Engineer: How does an antibody grip a helix whose small alanines offer little to hold, and whose greasy side chains sit among charged and polar ones? That is the problem at this site on a DUF4189 domain-containing protein from Pseudomonadota.

The target sequence: MTPNYNNTPPPMPQQPAGEWITRWGAIGGNAPKGILGVSTGMPTEQAAIQAALADCRSKGGGSGCKLDISYYNQCAVLVTGNKLYNTSSAATVEQAAAKSLAVCQKADVNCRVHYSACSLPEFVRP

The starting Fv: VH: QVQLQQSGAELVRPGASVTLSCKASGYTFTNYFMHWVKQTPVHGLEWIGTILAKYDYTAYNQKFKGKAILTAGKSSSTAYMELRSLTSEDSAVYYCTGGPISTGYWGQGTLVTVSA VL: DVVMTQTPLSLPVSLGDQASISCRSSQSSLFIQGISLFHWYLQKPGQSPNLLIYKVSNRFSGVPDRFSGSGSGTDFTLKISRVEAEDLGVYFCSQDNVDTDTFGGGTKLEIK

Backbone model:
């Protein structure tokens, strides 16, 4: 019995063309308690919002959990300072961060990106 | 102590370009926006635009898009502004301003004179 | 598109006088959690502008308490309770907006 030195798989049938699918995310939380709830890669806005709020509740946010932002095919950030926070979305984390840092640095001190994520379009094959 | 040290005066011909610099010290340059401001007797102070070096982010006053180009050297803590296609309308004093408190610190200004 | 109007354009005073400078904007500044992003600067002769008051009423480091800022919406005021020689120069207001920051045209504080 001789080993098979051809490790390449057999040729697969050429797959049909796929498509780009919209992906949603959301950021929410209970700001007085400092609890963050998030979601990414969701098929709909409603699913993203519900997942972010459920995430917040699972961490102890209770009935105080509320939506801050929902976004699709983009990136989002949460920037925090000493007293204020701000969320933004944009095509890249860098763009979203700069938008929220501009707001935070005009009004507060010790501004930093606390959370960032992307929900970019997903290529799906049948 | 925060300091913003600007490059020296420029005497340039119409149609040329010039690059002004602003070296920051006394704070973490890349974490804070640096703004550029034009001053003339006719128009007073005009905001040109801003740069956040950490993210290579720029934003411009629409009036100055195409005229001004903002860049930064992160390791040198230096902001740059290129002024293109100079005309007599570009003769002005140009300031950089920024720091941990927005517009809390200003450079000494750079006089640009456009003369045939 | 944002127009900021300072009044008066020139303010002659005697040392020790109270002084008041007004700034009106055609459009409200950015307003973040109860804070208007509206600022005041002093430019002394031969110098760059210096931040005096930020976010309506906060004195910048080293600014004497004879300076005070107030206002809301589109109307803002800078007051100097007792003018001193070192206060002479041109005062500018400014506000932050979404797409640009805007400065007023200036008020020259000068001795009668």
């Amino acid at each position: 019995m001789t080993p098979n030195y051809n490790n390449t798989p057999p040729p697969m049938p050429q797959q049909p063309a796929g498509e780009w699918i919209t992906r949603w995310g959301a950021i929410g939380g209970n700001a007085p308690k400092g609890i963050l709830g998030v979601s990414t890669g969701m098929p709909t806005e409603q699913a993203a919002i519900q997942a972010a709020l459920a995430d917040c509740r699972s961490k102890g946010g209770g009935s105080g959990c509320k939506l801050d932002i929902s976004y699709y095919n983009q990136c989002a950030v949460l920037v925090t300072g000493n007293k204020l926070y701000n969320t933004s979305s944009a095509a890249t984390v860098e763009q979203a961060a700069a938008k929220s840092l501009a707001v935070c640095q005009k009004a507060d001190v010790n501004c930093r990106v606390h959370y960032s994520a992307c929900s970019l379009p997903e290529f799906v094959r049948p | 102590q925060v300091q913003l040290q600007q490059s020296g005066a420029e005497l340039v011909r119409p149609g040329a370009s010039v690059t002004l610099s602003c070296k920051a010290s006394g704070y973490t340059f890349t974490n804070y926006f640096m703004h550029w401001v034009k001053q003339t007797p006719v128009h007073g102070l005009e905001w040109i635009g801003t740069i956040l070096a950490k993210y290579d982010y720029t934003a411009y006053n629409q009036k100055f898009k195409g005229k001004a180009i903002l860049t930064a050297g992160k390791s040198s803590s230096t902001a740059y502004m290129e002024l293109r296609s100079l005309t007599s309308e570009d003769s002005a004093v140009y300031y950089c301003t920024g720091g941990p408190i927005s517009t809390g610190y200003w450079g000494q200004g750079t006089l640009v004179t456009v003369s045939a | 598109d944002v127009v900021m109007t300072q009044t008066p354009l020139s303010l002659p005073v005697s040392l020790g006088d109270q002084a008041s400078i007004s700034c009106r904007s055609s459009q409200s500044s950015l307003f973040i959690q109860g804070i208007s992003l509206f600022h005041w600067y002093l430019q002394k002769p031969g110098q760059s502008p210096n931040l005096l008051i930020y976010k309506v009423s906060n004195r910048f480091s080293g600014v004497p308490d004879r300076f005070s800022g107030s206002g809301s919406g589109t109307d803002f005021t800078l007051k100097i309770s007792r003018v001193e020689a070192e206060d002479l120069g041109v005062y500018f207001c400014s506000q932050d907006n979404v797409d640009t920051d805007t400065f007023g045209g200036g008020t020259k504080l000068e001795i009668k």

Analyst: The site is mainly the target helix running from Glu94 to Ala107, with a nearby loop and strand around Leu84 and Tyr85. Every structure and binding effect we discuss is computed, not measured. VH and VL are each numbered sequentially, without an antibody numbering scheme.

Engineer: What does VH Y55L, in CDR-H2, do?

Analyst: It is predicted to impair binding severely. VH Tyr55 lies against target Glu94, Ala97 and Leu101, and with leucine the complex has no reliable pose. A broad ring may cover this shallow surface in a way that a shorter, branched side chain cannot.

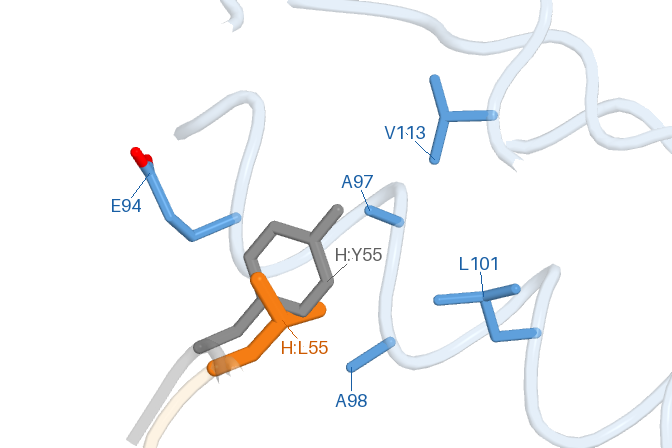
VH Y55L near target Glu94, Ala97, Ala98 and Leu101, with the old side chain gray, the new one orange and target residues blue. Only one of the repeated predictions is pictured each time, with dashes for its possible hydrogen bonds; only those that persist from model to model count as bonds in the text.

Engineer: And VL I32M, in CDR-L1?

Analyst: Predicted binding is impaired. VL Ile32 rests on target Val103 and Ala107. Methionine is also nonpolar but more flexible, so the compact shape of isoleucine may matter. The variant's placement is too uncertain to confirm that.

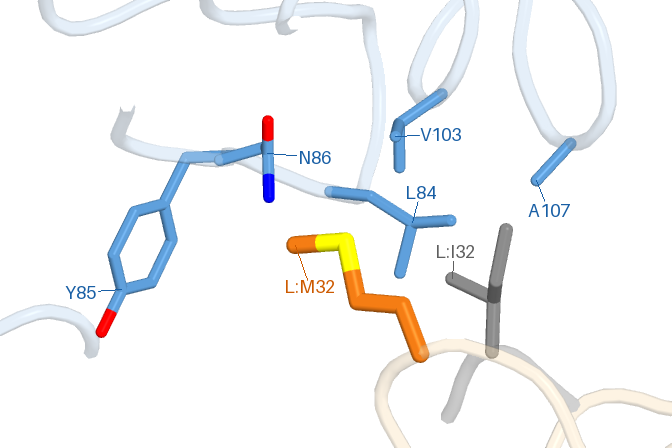
VL I32M beside target Leu84, Asn86, Val103 and Ala107.

Engineer: What about VL L37T, in the same loop?

Analyst: That is predicted to impair binding greatly. VL Leu37 leans on target Lys106 and Ala107, where it can cover a methyl group and the hydrocarbon stem of the lysine. Threonine is shorter and more polar, and probably covers them poorly, though no dependable pose emerges.

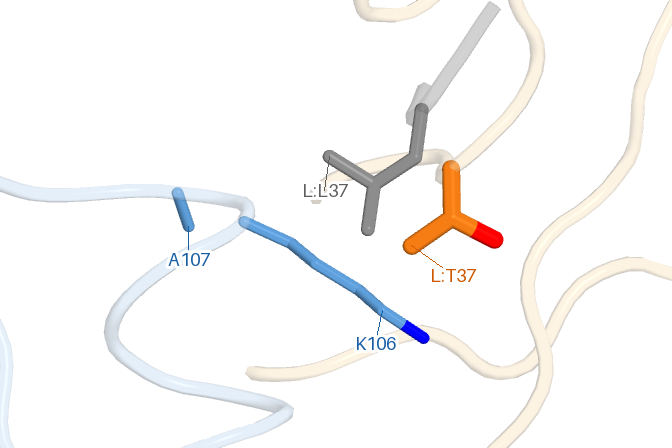
VL L37T next to target Lys106 and Ala107.

Engineer: How does VH Y55M compare with the incumbent, our best design so far?

Analyst: It is predicted to impair binding relative to the starting design, which still holds that place, though less than leucine does. Its contacts cannot be modelled with confidence either. With both nonaromatic replacements losing, I infer that hydrophobicity alone cannot reproduce the fit of tyrosine along target Glu94, Ala97 and Leu101.

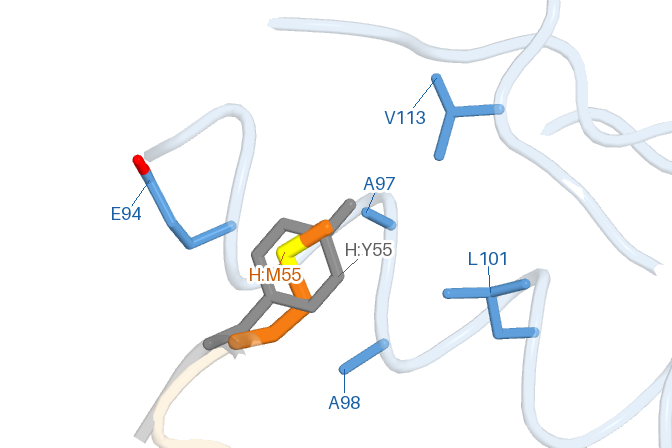
VH Y55M laid onto the earlier design's pose, near target Glu94, Ala97, Ala98 and Leu101.

Engineer: Take VH Y57F, also in CDR-H2.

Analyst: Predicted binding is essentially unchanged, so the incumbent keeps its tyrosine. Both rings sit against target Ala98, which suggests that the hydroxyl adds little.

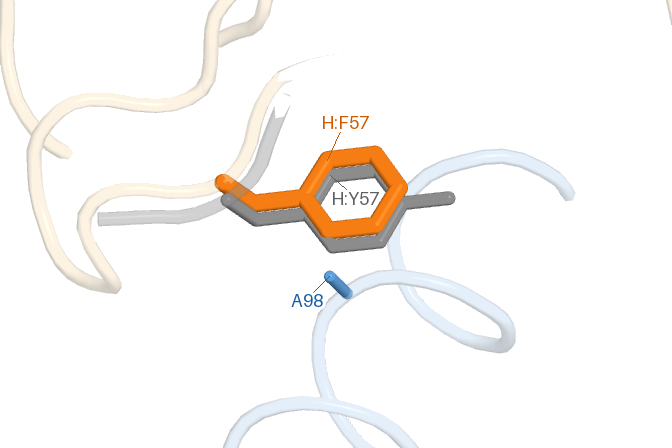
VH Y57F beside target Ala98.

Engineer: What happens with VH N31F, in CDR-H1?

Analyst: The mutation is predicted to impair binding. VH Asn31 hydrogen-bonds to target Gln105 through its backbone, which phenylalanine could in principle do too. The bulky ring might disturb the loop, but without a trustworthy pose the contacts cannot explain the loss.

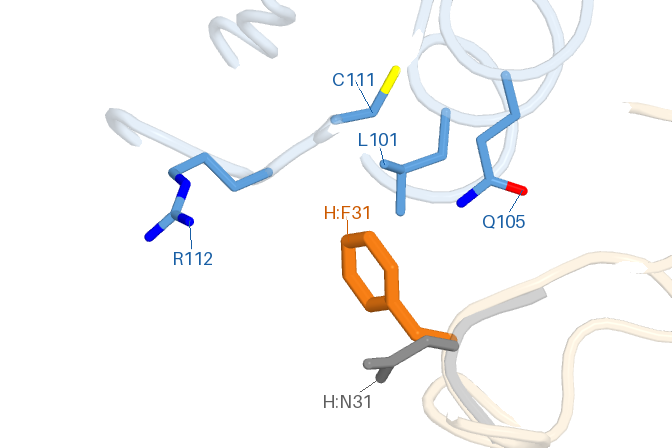
VH N31F near target Leu101, Gln105, Cys111 and Arg112.

Engineer: And VH S102Y, in CDR-H3?

Analyst: It is predicted to improve binding greatly, and this design becomes the incumbent. VH Ser102 only grazes target Gln105, whereas the tyrosine packs against target Lys106. An aromatic face suits a lysine's long stem and can interact favorably with its charge. VL Gln33 also gains a hydrogen bond to the backbone of target Tyr85. These gains apparently outweigh two losses: the contact of VH Tyr55 with target Leu101, and the salt bridge from VL Asp96 to target Lys106.

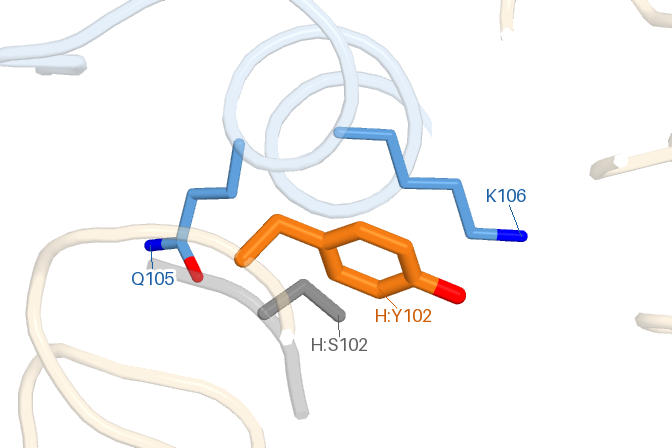
VH S102Y beside target Gln105 and Lys106.

Engineer: With that carried forward, what does VH Y32W do in CDR-H1?

Analyst: Here binding is predicted to be sharply impaired. VH Tyr32 lies against target Gln105, but tryptophan hardly reaches it. VH Phe33 picks up packing with that glutamine and VH Tyr55 regains target Leu101, without making up the difference. The larger ring probably cannot settle where tyrosine does.

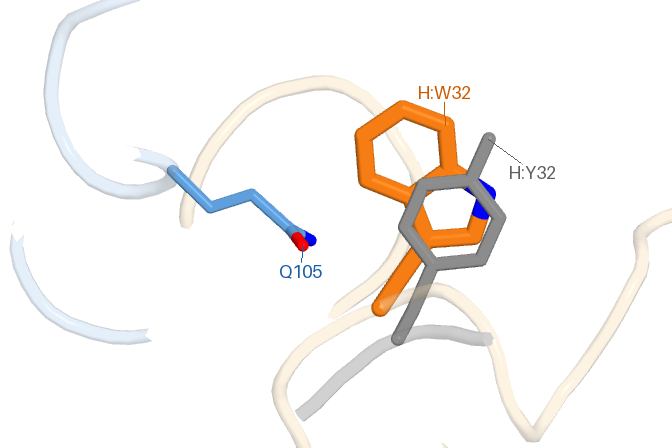
VH Y32W near target Gln105, with the old binder laid onto the new pose.

Engineer: How does VH Y57R fare?

Analyst: It is predicted to impair binding heavily, and leaves the docking uncertain. The ring covering target Ala98 gives way to a flexible, charged chain, possibly uncomfortably close to target Lys99. Since phenylalanine is tolerated, the ring seems to be the useful feature.

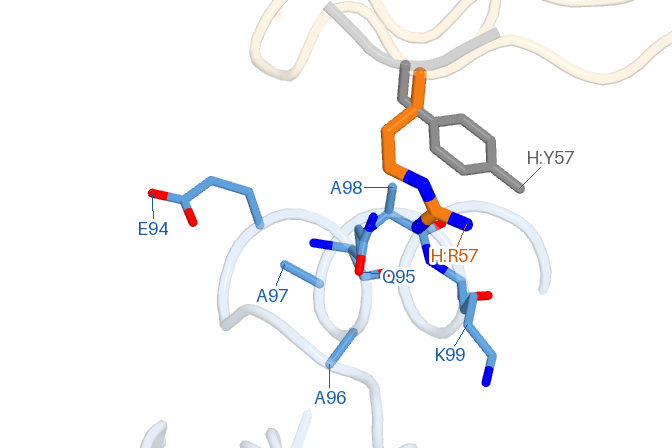
VH Y57R laid onto the earlier design's pose, alongside target Glu94 through Lys99.

Engineer: What of VL K55Y, in CDR-L2?

Analyst: The predicted effect is about neutral, and the lysine stays. VL Lys55 touches target Ala107 and hydrogen-bonds to its backbone. Tyrosine makes hydrogen bonds to the backbone of target Lys106, Ala107 and Asp108, and packs against the first two. The contacts do not explain why this richer network brings no gain.

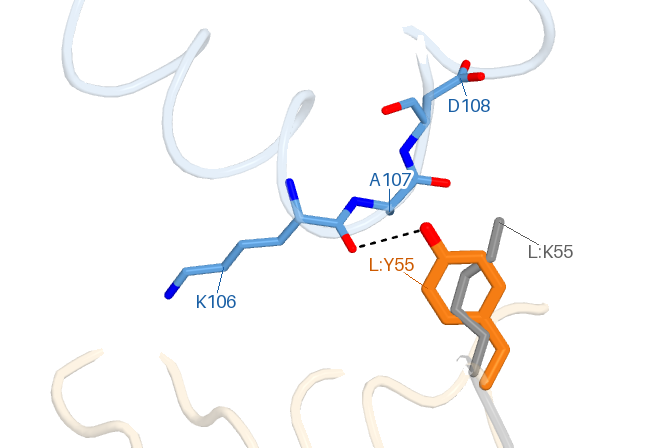
VL K55Y beside target Lys106, Ala107 and Asp108.

Engineer: And VL L37Q?

Analyst: Binding is predicted to be impaired. Where leucine covers target Lys106 and Ala107, glutamine just brushes the lysine. VL Asp101 loses its salt bridge to that lysine, and VL Ile35 leaves target Leu84. The backbone hydrogen bond of VL Lys55 moves from target Ala107 to Lys106, while VL Ile32 gains contact with target Lys106 and VH Tyr55 with target Leu101. Taken with threonine, this suggests that the position needs a nonpolar side chain of adequate size.

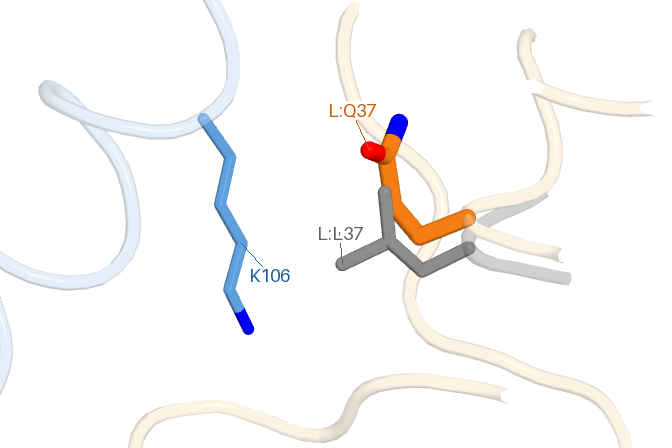
VL L37Q near target Lys106, with the old binder laid onto the new pose.

Engineer: What does VH Y102N do?

Analyst: It is predicted to impair binding substantially. The ring's packing against target Lys106 dwindles to faint contact with Gln105 and Lys106. VH Phe33 also trades target Ala98 for Gln105. Like the original serine, asparagine seems too small to cover the lysine.

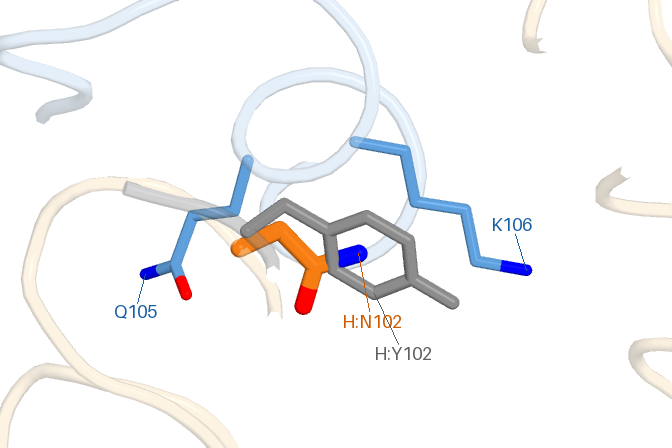
VH Y102N beside target Gln105 and Lys106.

Engineer: How about VH F33W, in CDR-H1?

Analyst: A large impairment of binding is predicted. In the incumbent, VH Phe33 spans target Ala98, Leu101 and Ala102, and its backbone hydrogen-bonds to Gln105. Tryptophan retains only Ala102, adding a hydrogen bond to its backbone, and the pose shifts. VH Leu52 slides from target Ala98 to Ala102, VH Tyr55 exchanges Glu94 for Ala98 and Leu101, and VH Tyr32 loses Gln105. The extra bulk probably pushes the antibody out of register with the helix.

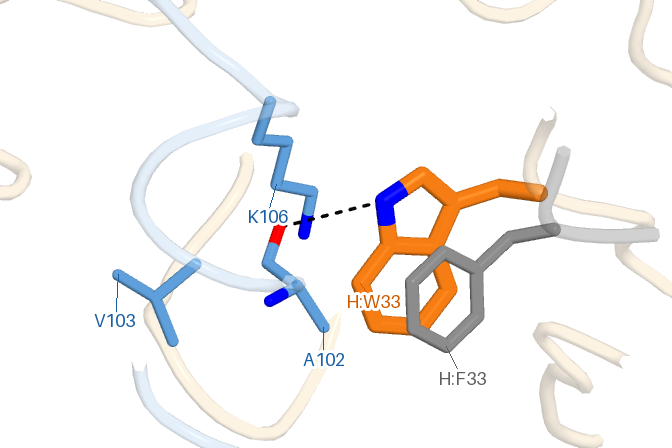
VH F33W near target Ala102, Val103 and Lys106, with the old binder laid onto the new pose.

Engineer: And VH F33T?

Analyst: This is predicted to improve binding, making it the new incumbent. Threonine gives up target Ala98 and Leu101, but keeps Ala102 and the backbone hydrogen bond to Gln105, and adds a side-chain hydrogen bond to that glutamine. VH Tyr55 now reaches target Ala98 and Leu101, and VH Tyr57 reaches Lys99. VH Tyr32 does lose its packing on target Gln105, as does VL Asp96 on Lys106. My inference is that a small polar residue satisfies the glutamine while letting the neighboring rings close in.

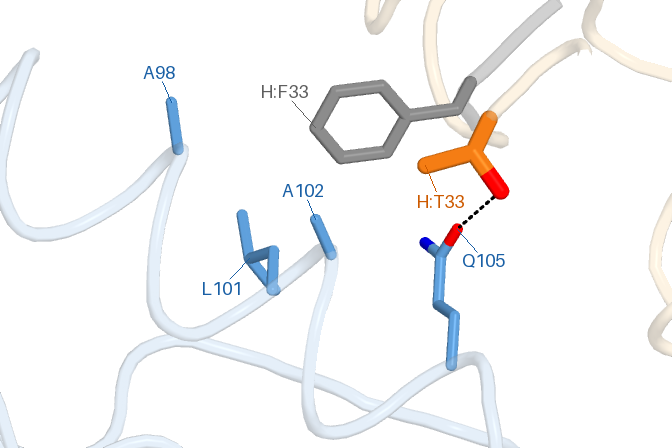
VH F33T among target Ala98, Leu101, Ala102 and Gln105.

Engineer: Which design comes out best overall?

Analyst: The one carrying VH F33T/S102Y. It is predicted to improve binding greatly over the start, and its interface is modelled with confidence.

Its sequence: VH: QVQLQQSGAELVRPGASVTLSCKASGYTFTNYTMHWVKQTPVHGLEWIGTILAKYDYTAYNQKFKGKAILTAGKSSSTAYMELRSLTSEDSAVYYCTGGPIYTGYWGQGTLVTVSA VL: DVVMTQTPLSLPVSLGDQASISCRSSQSSLFIQGISLFHWYLQKPGQSPNLLIYKVSNRFSGVPDRFSGSGSGTDFTLKISRVEAEDLGVYFCSQDNVDTDTFGGGTKLEIK

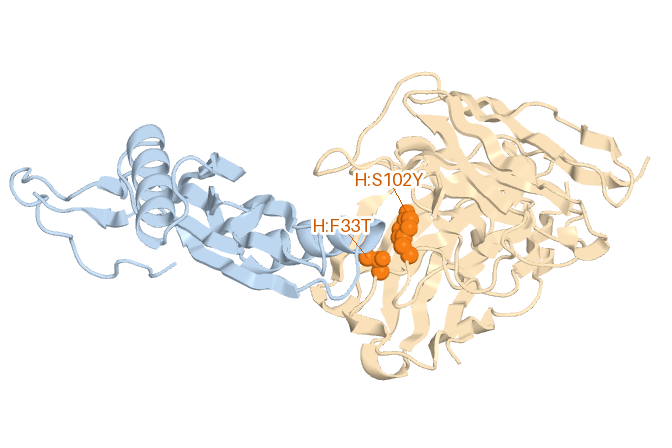
The whole final complex, with the target pale blue, the binder pale orange and the side chains of VH F33T/S102Y as orange spheres.

Engineer: So what does this target want from a binder?

Analyst: The predictions favor aromatic cover along the helix: tyrosine at VH 55 over target Glu94, Ala97, Ala98 and Leu101, and a ring at VH 57 over Ala98. Between the CDR-H2 rings and the far end of the helix, they favor a small hydrogen-bonding threonine at VH 33, which joins the backbone of VH Asn31 in holding target Gln105.

Target Lys106 is best surrounded, with VH Tyr102 and VL Leu37 packing against it and VL Asp101 pairing with its charge. VL Ile32 supplies compact nonpolar contact with target Val103, while VL Gln33 and Ile35 engage the stretch around target Leu84. VL 55 accepts lysine or tyrosine against the target backbone.

The predictions disfavor tryptophan at VH 32 or 33, phenylalanine at VH 31, arginine at VH 57, aliphatic substitutes at VH 55 and methionine at VL 32. They also disfavor small or polar replacements for the side chains that cover target Lys106, at VH 102 and VL 37.